# Nanobody variants against the toxin to DNA-damage-inducible protein J

The target is the toxin to DNA-damage-inducible protein J from Streptococcus, or possibly one domain of it.

Target sequence: MAYKIVITPEAEEDLDQIYSYISQHFLSVQAADGTLANIKKTIVKLLEIPDLGIDVSNRLGRVFSESHRLRMILAGNYLVFYIVDQSSIVILRVLYQKRNWIELFKK

Starting nanobody, numbered sequentially along the chain: QVQLQESGGGLVQPGGSLRLSCAASGTTIGRRSMGWYRQAPGKERELVASIYRRGFIIYAESVEGRFTISRDNVKNTLYLQMNSLKPEDTAMYYCRDINSDSWGQGTQVTVSS

The predicted pose of the binder on its target:
């Protein structure tokens, strides 16, 4: 099956904000590049094992969606949130691991 | 409607290089998610590389460091520069508009000594 990786506009903005934060506040393009490289490597693993991430749908207090389970996988200090929709791996958000992500997904 | 036409394939020796092109019409590739896929005989199509709207790029592990995806928004063309080619890179290569799920017809790459 030809899996594709779809990155939502929100996830692309998350990636931009992560890069900007690290490069500006820690004054290190190398650290920012390394962080994004680690996130990319983690996402690529999902092409081989789409269900590698932990199913976290039950932590939302209700079903996240009727047809999809919300999954989460750790990439360094960041969490990659995604669903698997047929042959698509849809990256929904990329968030700092200590952020209150449950509040973001309850809307 | 989106139309994609690949070119640049051919026969090349191991260690050689090729540059694939994908001319697009009916879409503006610079603001869309685009990808290269390949299919070897008897295998399923697999992702080779993808480039996203804001320039984020993903490569399959098997091609990381050897292949480079890029685009030219003036020519509305997606590229795949393939260096250090190996026999296992032999496949039909396809351009894909991920947003519309459109495919090109493919261009054959054969790496053989």
């Amino acid at each position: 099956m030809a899996y594709k990786i779809v990155i939502t506009p929100e996830a692309e903005e998350d990636l931009d904000q992560i890069y900007s934060y690290i490069s500006q506040h820690f004054l290190s393009v190398q650290a920012a590049d390394g962080t994004l490289a680690n996130i990319k490597k983690t996402i690529v693993k999902l092409l081989e094992i789409p269900d590698l991430g932990i199913d976290v749908s039950n932590r939302l207090g209700r079903v996240f969606s009727e047809s999809h389970r919300l999954r989460m996988i750790l990439a360094g200090n960041y969490l990659v949130f995604y669903i698997v929709d047929q042959s698509s791996i849809v990256i929904l958000r990329v968030l700092y691991q200590k952020r209150n992500w449950i509040e973001l997904f309850k809307k | 409607q989106v139309q994609l036409q690949e070119s640049g394939g051919g026969l090349v020796q191991p260690g050689g290089s090729l540059r694939l092109s994908c001319a697009a019409s009916g879409t503006t590739i610079g603001r869309r998610s685009m990808g290269w896929y390949r299919q070897a005989p008897g295998k399923e199509r697999e992702l080779v590389a993808s480039i996203y709207r804001r320039g984020f790029i993903i490569y399959a592990e098997s091609v990381e460091g050897r292949f480079t995806i890029s685009r030219d928004n003036v020519k509305n063309t997606l590229y795949l520069q393939m260096n250090s080619l190996k026999p296992e890179d032999t496949a039909m290569y396809y351009c894909r508009d991920i947003n519309s799920d459109s495919w090109g017809q493919g261009t054959q790459v054969t790496v053989s000594s």

All structures and outcomes here are computed from models of the binding interface, and none is measured.

## The binder around target K4 and K40

What happens when the starting nanobody takes the swap D101→I in CDR3?

It is predicted to bind far worse, so the start remains the running best. Binder D101 forms a salt bridge with K4 on a target strand, whereas the isoleucine variant has no reliable placement on the target. Binder R96 also lies near K4, so an acid at 101 may help offset two neighbouring positive charges, which isoleucine cannot do.

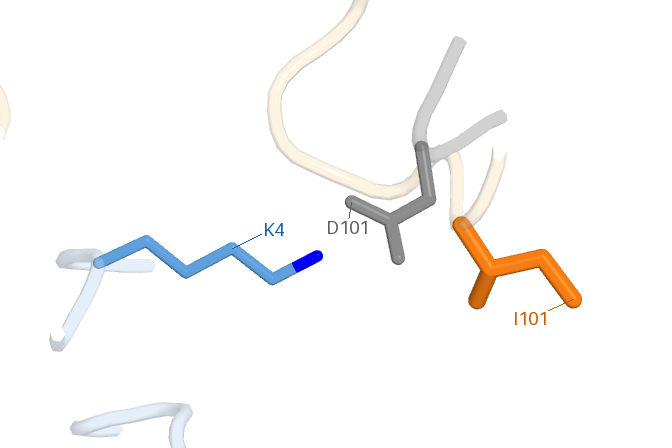
D101→I is shown beside target K4, with the old side chain in gray, the new one in orange and target residues in blue. Only one of the repeated predictions is pictured each time, with dashes for its possible hydrogen bonds; the discussion ignores those that don't recur across predictions.

How does F56→Y, in CDR2, compare with the start?

Predicted binding is sharply reduced, and the swap is dropped. Binder F56 rests against target I7, L15, L36 and K40, a largely hydrophobic patch. Tyrosine adds only a hydroxyl, yet the model cannot settle on a complex. That polar tip may lack room or a hydrogen-bond partner here.

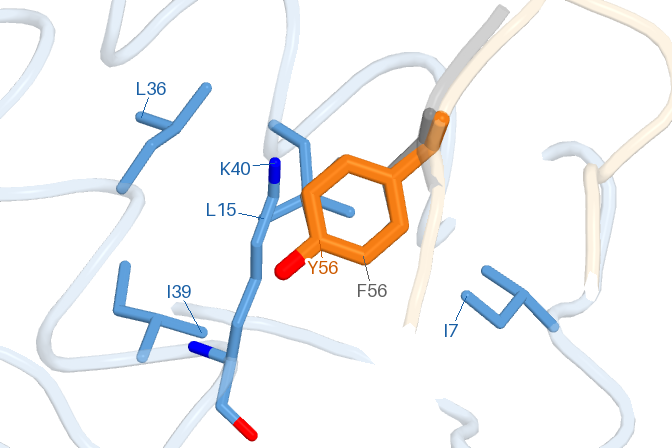
The F56→Y variant is laid onto the earlier design's pose, with target I7, L15, L36, I39 and K40.

What does I57→F do at the neighbouring CDR2 position?

This variant is far less likely to bind, by the model, and is set aside. Binder I57 hydrogen-bonds to target K40 through its backbone, while the phenylalanine version yields no dependable pose. Phenylalanine has the same backbone groups, so that contact does not explain the result. Replacing a beta-branched side chain with a large ring might disturb the local shape of CDR2.

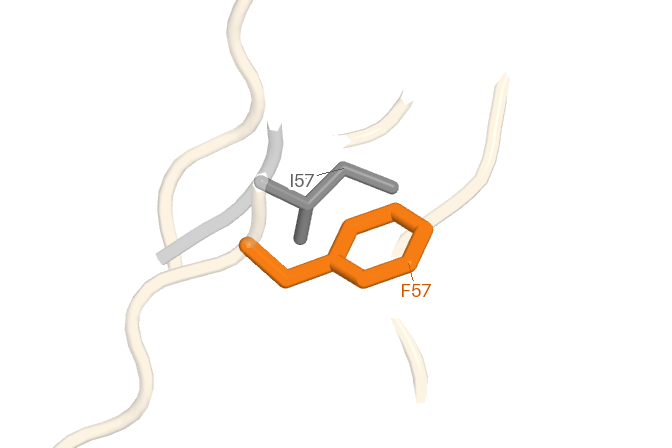
I57→F is shown with no target residue close enough to be drawn.

And what of I57→E at the same position?

It is predicted to be strongly deleterious, leaving the running best unchanged. Glutamate might seem a natural partner for target K40, but the existing bond comes from the binder's backbone, and no trustworthy complex emerges to support a salt bridge. Like phenylalanine, glutamate lacks the beta branch of isoleucine.

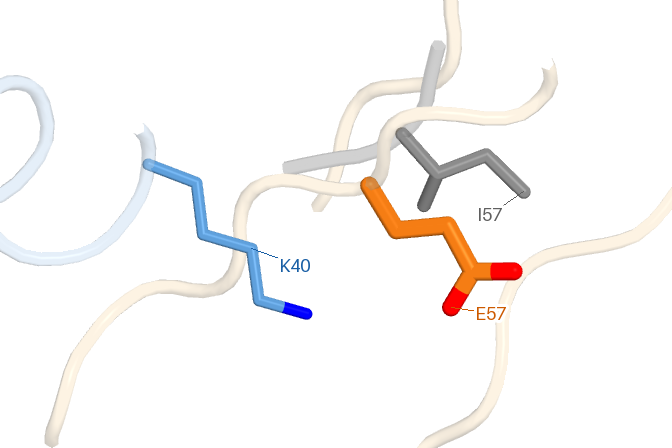
I57→E is shown near target K40.

How does the start fare with I57→T + D101→E, in CDR2 and CDR3?

Predicted binding is improved, and both swaps enter the running best. Binder T57 retains the backbone hydrogen bond to target K40. Threonine is beta-branched like isoleucine, which fits the idea that shape matters here. At 101 the negative charge stays, but the salt bridge gives way to a glancing contact with target K4, and binder R96 stops packing against that lysine. These contacts do not explain the gain, and neither swap can be credited alone.

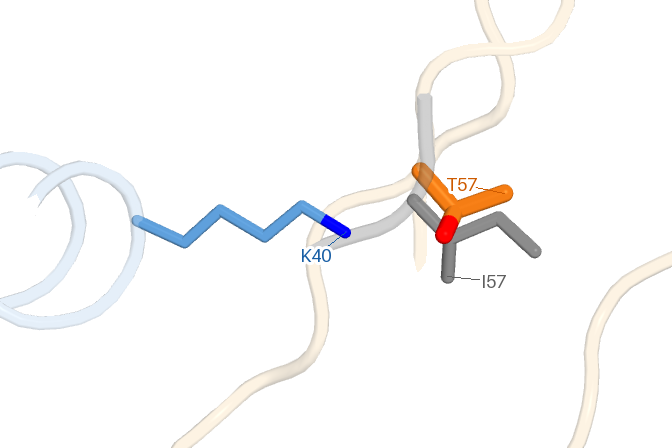
I57→T is shown beside target K40.

## CDR2 positions 56 and 58

What does F56→Y do now that the running best carries T57 and E101?

The variant is again predicted to bind much worse and is not kept. Phenylalanine still lies against target I7, L15, L36 and K40, and tyrosine again leaves the binding mode unresolved. The same result in both backgrounds strengthens the inference that this site tolerates the added hydroxyl poorly.

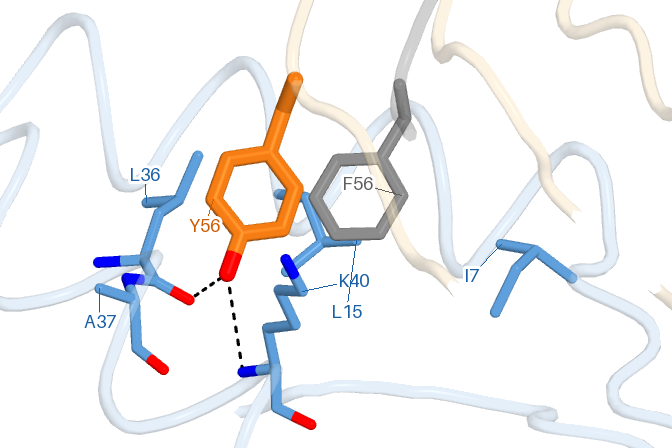
F56→Y is shown with target I7, L15, L36, A37 and K40.

What is the effect of I58→L, further along CDR2?

It is predicted to be beneficial and is carried forward. Binder I58 packs against target I5, and leucine keeps that contact while also reaching K40 and V44 on a target helix. The two side chains are isomers, but leucine branches farther from the backbone. This probably lets it fill the hydrophobic space between strand and helix more completely.

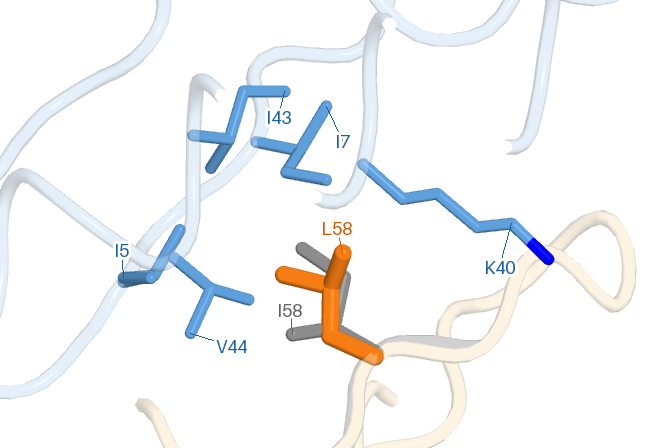
I58→L is shown with target I5, I7, K40, I43 and V44.

How does L58→D compare with that leucine?

By the model, the variant is much less likely to bind, so L58 stays. The leucine's contacts with target I5, K40 and V44 give way to an uncertain placement of the whole nanobody. Although K40 is positive, aspartate would put a charge among nonpolar side chains, where shedding its water is probably too costly.

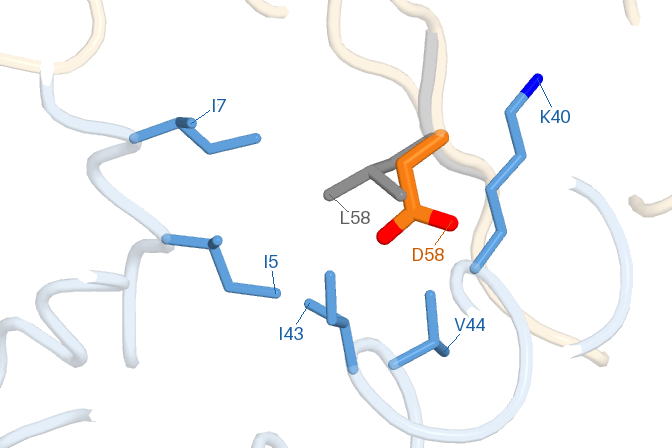
The L58→D variant is laid onto the earlier design's pose, with target I5, I7, K40, I43 and V44.

## Binder Y52 and the target strand

What follows from Y52→N + F56→M, both in CDR2?

Predicted binding falls steeply, and neither swap is kept. Binder Y52 hydrogen-bonds to the backbone of target I5 and packs against I5 and I7, while F56 covers I7, L15, L36 and K40. The variant gives no credible complex. Asparagine is much shorter than tyrosine, and methionine is more flexible than phenylalanine, so either could weaken this packing.

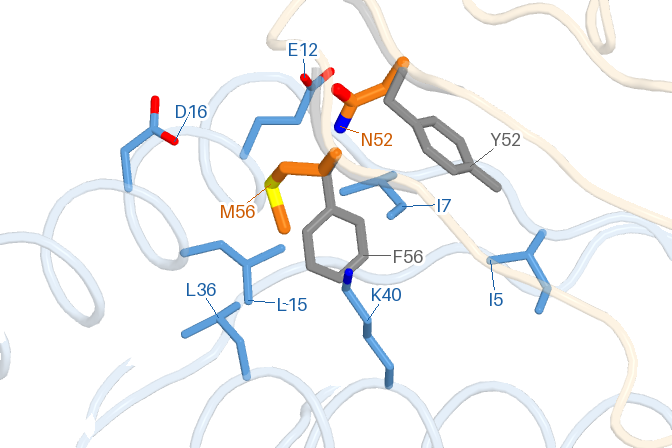
The Y52→N + F56→M variant is laid onto the earlier design's pose, with target I5, I7, E12, L15, D16, L36 and K40.

How does the running best respond to Y52→V + N99→Y, in CDR2 and CDR3?

The pair is predicted to be highly deleterious and is discarded, with no reliable pose to inspect. Valine is hydrophobic, but it has neither the reach of Y52 nor a hydroxyl for the backbone of target I5. Binder N99 only brushes target K4 and V6, and tyrosine adds considerable bulk there. Losing Y52 is a plausible cause, though not an isolated one.

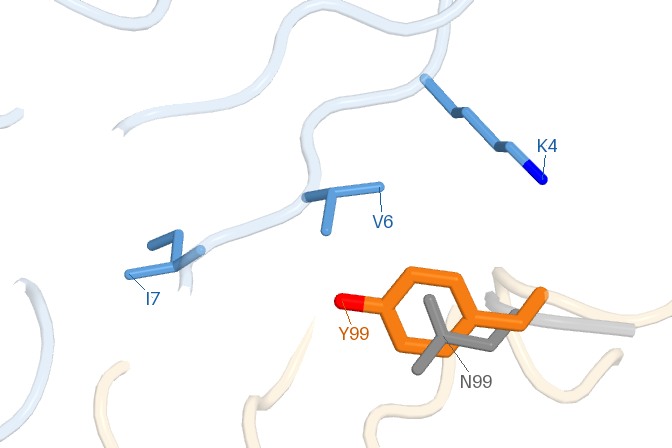
The variant containing N99→Y is laid onto the earlier design's pose, with target K4, V6 and I7.

What about Y52→S + Y59→E, both in CDR2?

This variant is predicted to bind far worse, and the running best stands. Binder S52 hydrogen-bonds to target E12, giving up the tyrosine's bond to I5 and its packing on I5 and I7. E59 grazes target V44, just as Y59 does. Elsewhere, binder Y37 gains a hydrogen bond to the backbone of target Y3, and L58 meets target I43. These additions apparently do not compensate. Every variant lacking Y52 fares poorly, which suggests its ring and hydroxyl matter, although each carries a second swap.

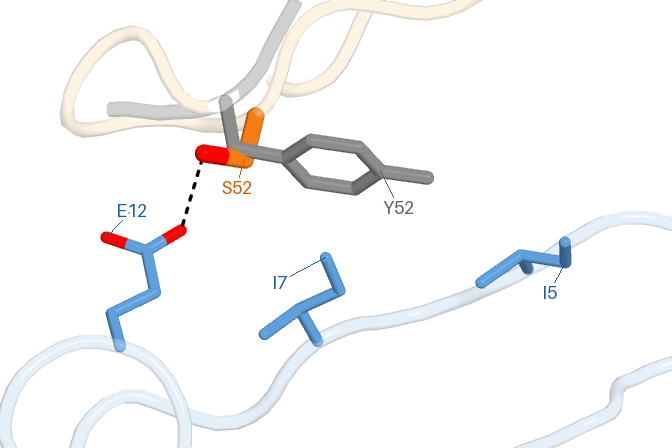
Y52→S is shown with target I5, I7 and E12.

## Positions across the three CDRs

What does R32→T + F56→I, in CDR1 and CDR2, do to the running best?

The variant is more likely to bind, by the model, and both swaps are carried forward. Neither arginine nor threonine at 32 makes a lasting target contact. At 56, the ring's contacts with target I7, L15, L36 and K40 are replaced by isoleucine packing against E12 and L15 on a helix.

Elsewhere, binder Y37 gains a hydrogen bond to the backbone of target Y3, R96 packs against K4 again, and E101 forms a salt bridge with K4. A more compact hydrophobic residue at 56 may let the nanobody seat more closely along the target strand, but a contribution from T32 cannot be excluded.

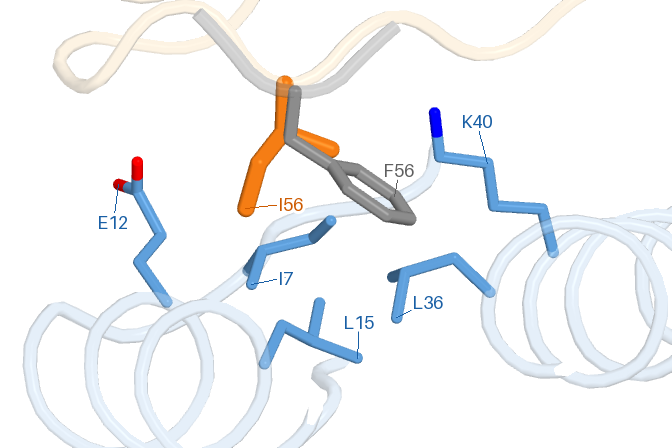
F56→I is shown with target I7, E12, L15, L36 and K40.

How does L58→S fare in this background?

Predicted binding is greatly reduced, so leucine is retained. The nanobody adopts a different pose, in which S58 hydrogen-bonds to target Q24 instead of packing against I5, K40 and V44. A small polar side chain probably cannot hold that hydrophobic site, and the new bond is no evidence of a better fit.

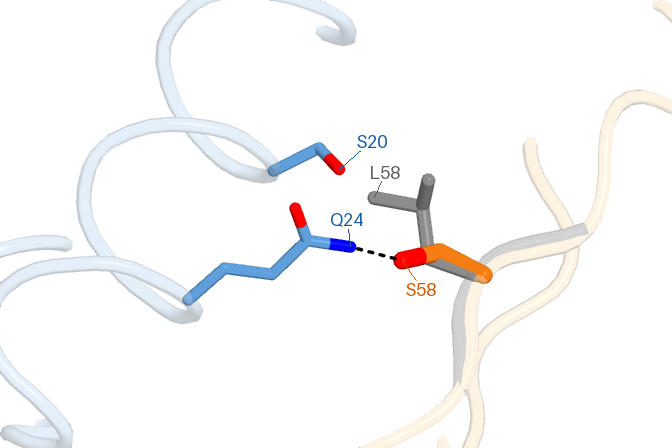
L58→S is shown with the old binder laid onto the new pose, near target S20 and Q24.

What happens with E101→D, which restores the starting residue in CDR3?

The variant is predicted to bind better and becomes the running best. Both acids form a salt bridge with target K4, so the contacts alone do not explain the difference. Aspartate is shorter and may hold the charge in place with less flexibility. This hints that T57 drove the earlier gain from I57→T + D101→E, although the background has since changed.

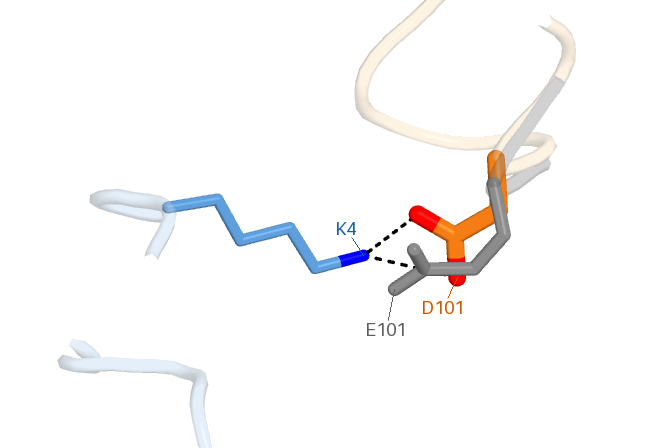
E101→D is shown beside target K4.

What is the result of L58→R in CDR2?

It is predicted to be severely deleterious and is not adopted. In place of leucine's fit against target I5, K40 and V44, the model finds no convincing arrangement. Arginine would bring a long, positive side chain into a hydrophobic site beside a lysine. Together with aspartate and serine, it suggests that position 58 needs a nonpolar residue.

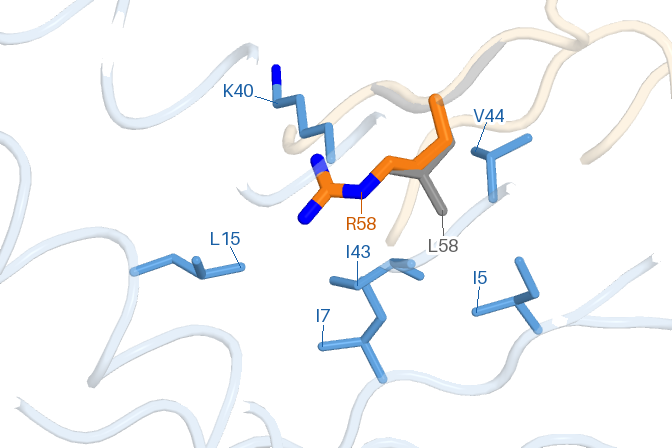
The L58→R variant is laid onto the earlier design's pose, with target I5, I7, L15, K40, I43 and V44.

How does R31→K + S33→A, both in CDR1, compare with the running best?

Predicted binding is essentially unchanged, and the running best keeps R31 and S33. Neither position touches the target consistently before or after. The swaps are also mild, preserving a positive charge at 31 and a small side chain at 33, which fits a neutral result.

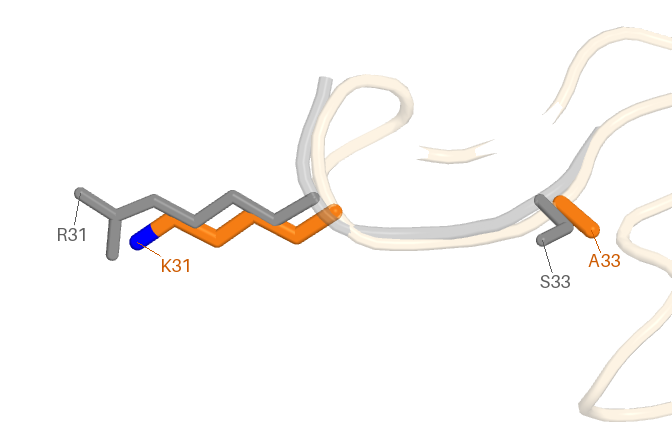
R31→K + S33→A is shown with no target residue close enough to be drawn.

## CDR2 at the target's acidic helix

What comes of R53→D + I56→A in CDR2?

The model makes this variant far less likely to bind, and it is dropped. Binder R53 forms a salt bridge with target E12, and I56 packs against E12 and L15. With both replaced, no pose can be trusted. Aspartate would face a like charge and alanine would remove most of the packing surface, so either could be responsible.

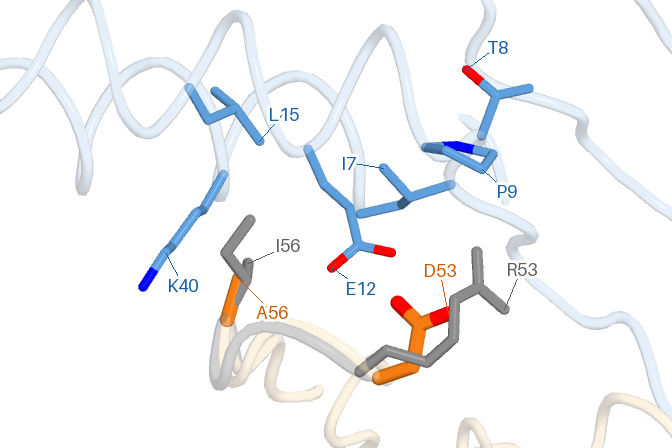
The R53→D + I56→A variant is laid onto the earlier design's pose, with target I7, T8, P9, E12, L15 and K40.

And how does R53→Y + R54→Y fare in the same loop?

It is predicted to bind much worse, so both arginines stay. Alongside the R53 bridge to target E12, binder R54 packs against E12, hydrogen-bonds to it through the backbone, and forms salt bridges with E13 and D16. The tyrosine variant has no well-defined placement. Neutral rings probably cannot replace positive charges against this acidic surface, though the share of each arginine is unknown.

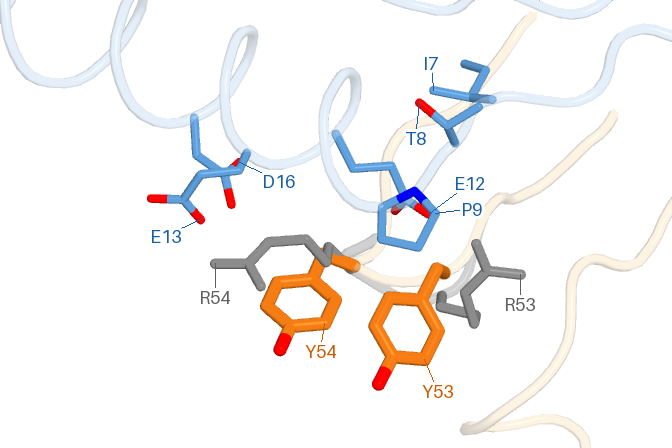
The R53→Y + R54→Y variant is laid onto the earlier design's pose, with target I7, T8, P9, E12, E13 and D16.

## What this target wants from a binder

The overall best design carries R32→T + F56→I + I57→T + I58→L, with D101 restored. It is predicted to bind far better than the start, and its interface is modelled with confidence.

Its sequence is: QVQLQESGGGLVQPGGSLRLSCAASGTTIGRTSMGWYRQAPGKERELVASIYRRGITLYAESVEGRFTISRDNVKNTLYLQMNSLKPEDTAMYYCRDINSDSWGQGTQVTVSS

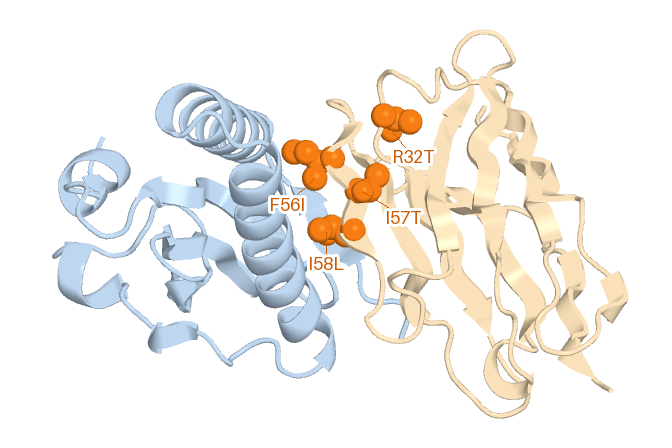
The whole final complex is shown with the target in pale blue, the binder in pale orange and the side chains that differ from the start as orange spheres.

The predictions favor a CDR2 that combines hydrophobic packing with positive charge. Binder Y52 supplies a ring for target I5 and I7 and a hydroxyl for the I5 backbone, while R53 and R54 meet the acidic E12, E13 and D16. Position 56 suits a compact hydrophobic residue such as isoleucine against target L15, and position 57 appears to prefer a beta-branched residue while its backbone bonds to target K40. Support for these choices comes largely from paired swaps. Single swaps make the clearest case for leucine at 58, against target I5, K40 and V44.

In CDR3, the predictions favor aspartate at 101 facing target K4, which binder R96 and I98 also contact. The framework completes the modelled interface, with binder Y37 and W103 against target A2, Y37 bonded to the Y3 backbone, and binder L47 against the target's own L47. These framework residues are not varied here, and CDR1 positions 31 to 33 make no consistent contact.

The predictions argue against tyrosine at 56, phenylalanine or glutamate at 57, polar or charged residues at 58, and isoleucine at 101. With less certainty about the individual swaps, they also disfavor shrinking Y52 or removing the positive charges at 53 and 54.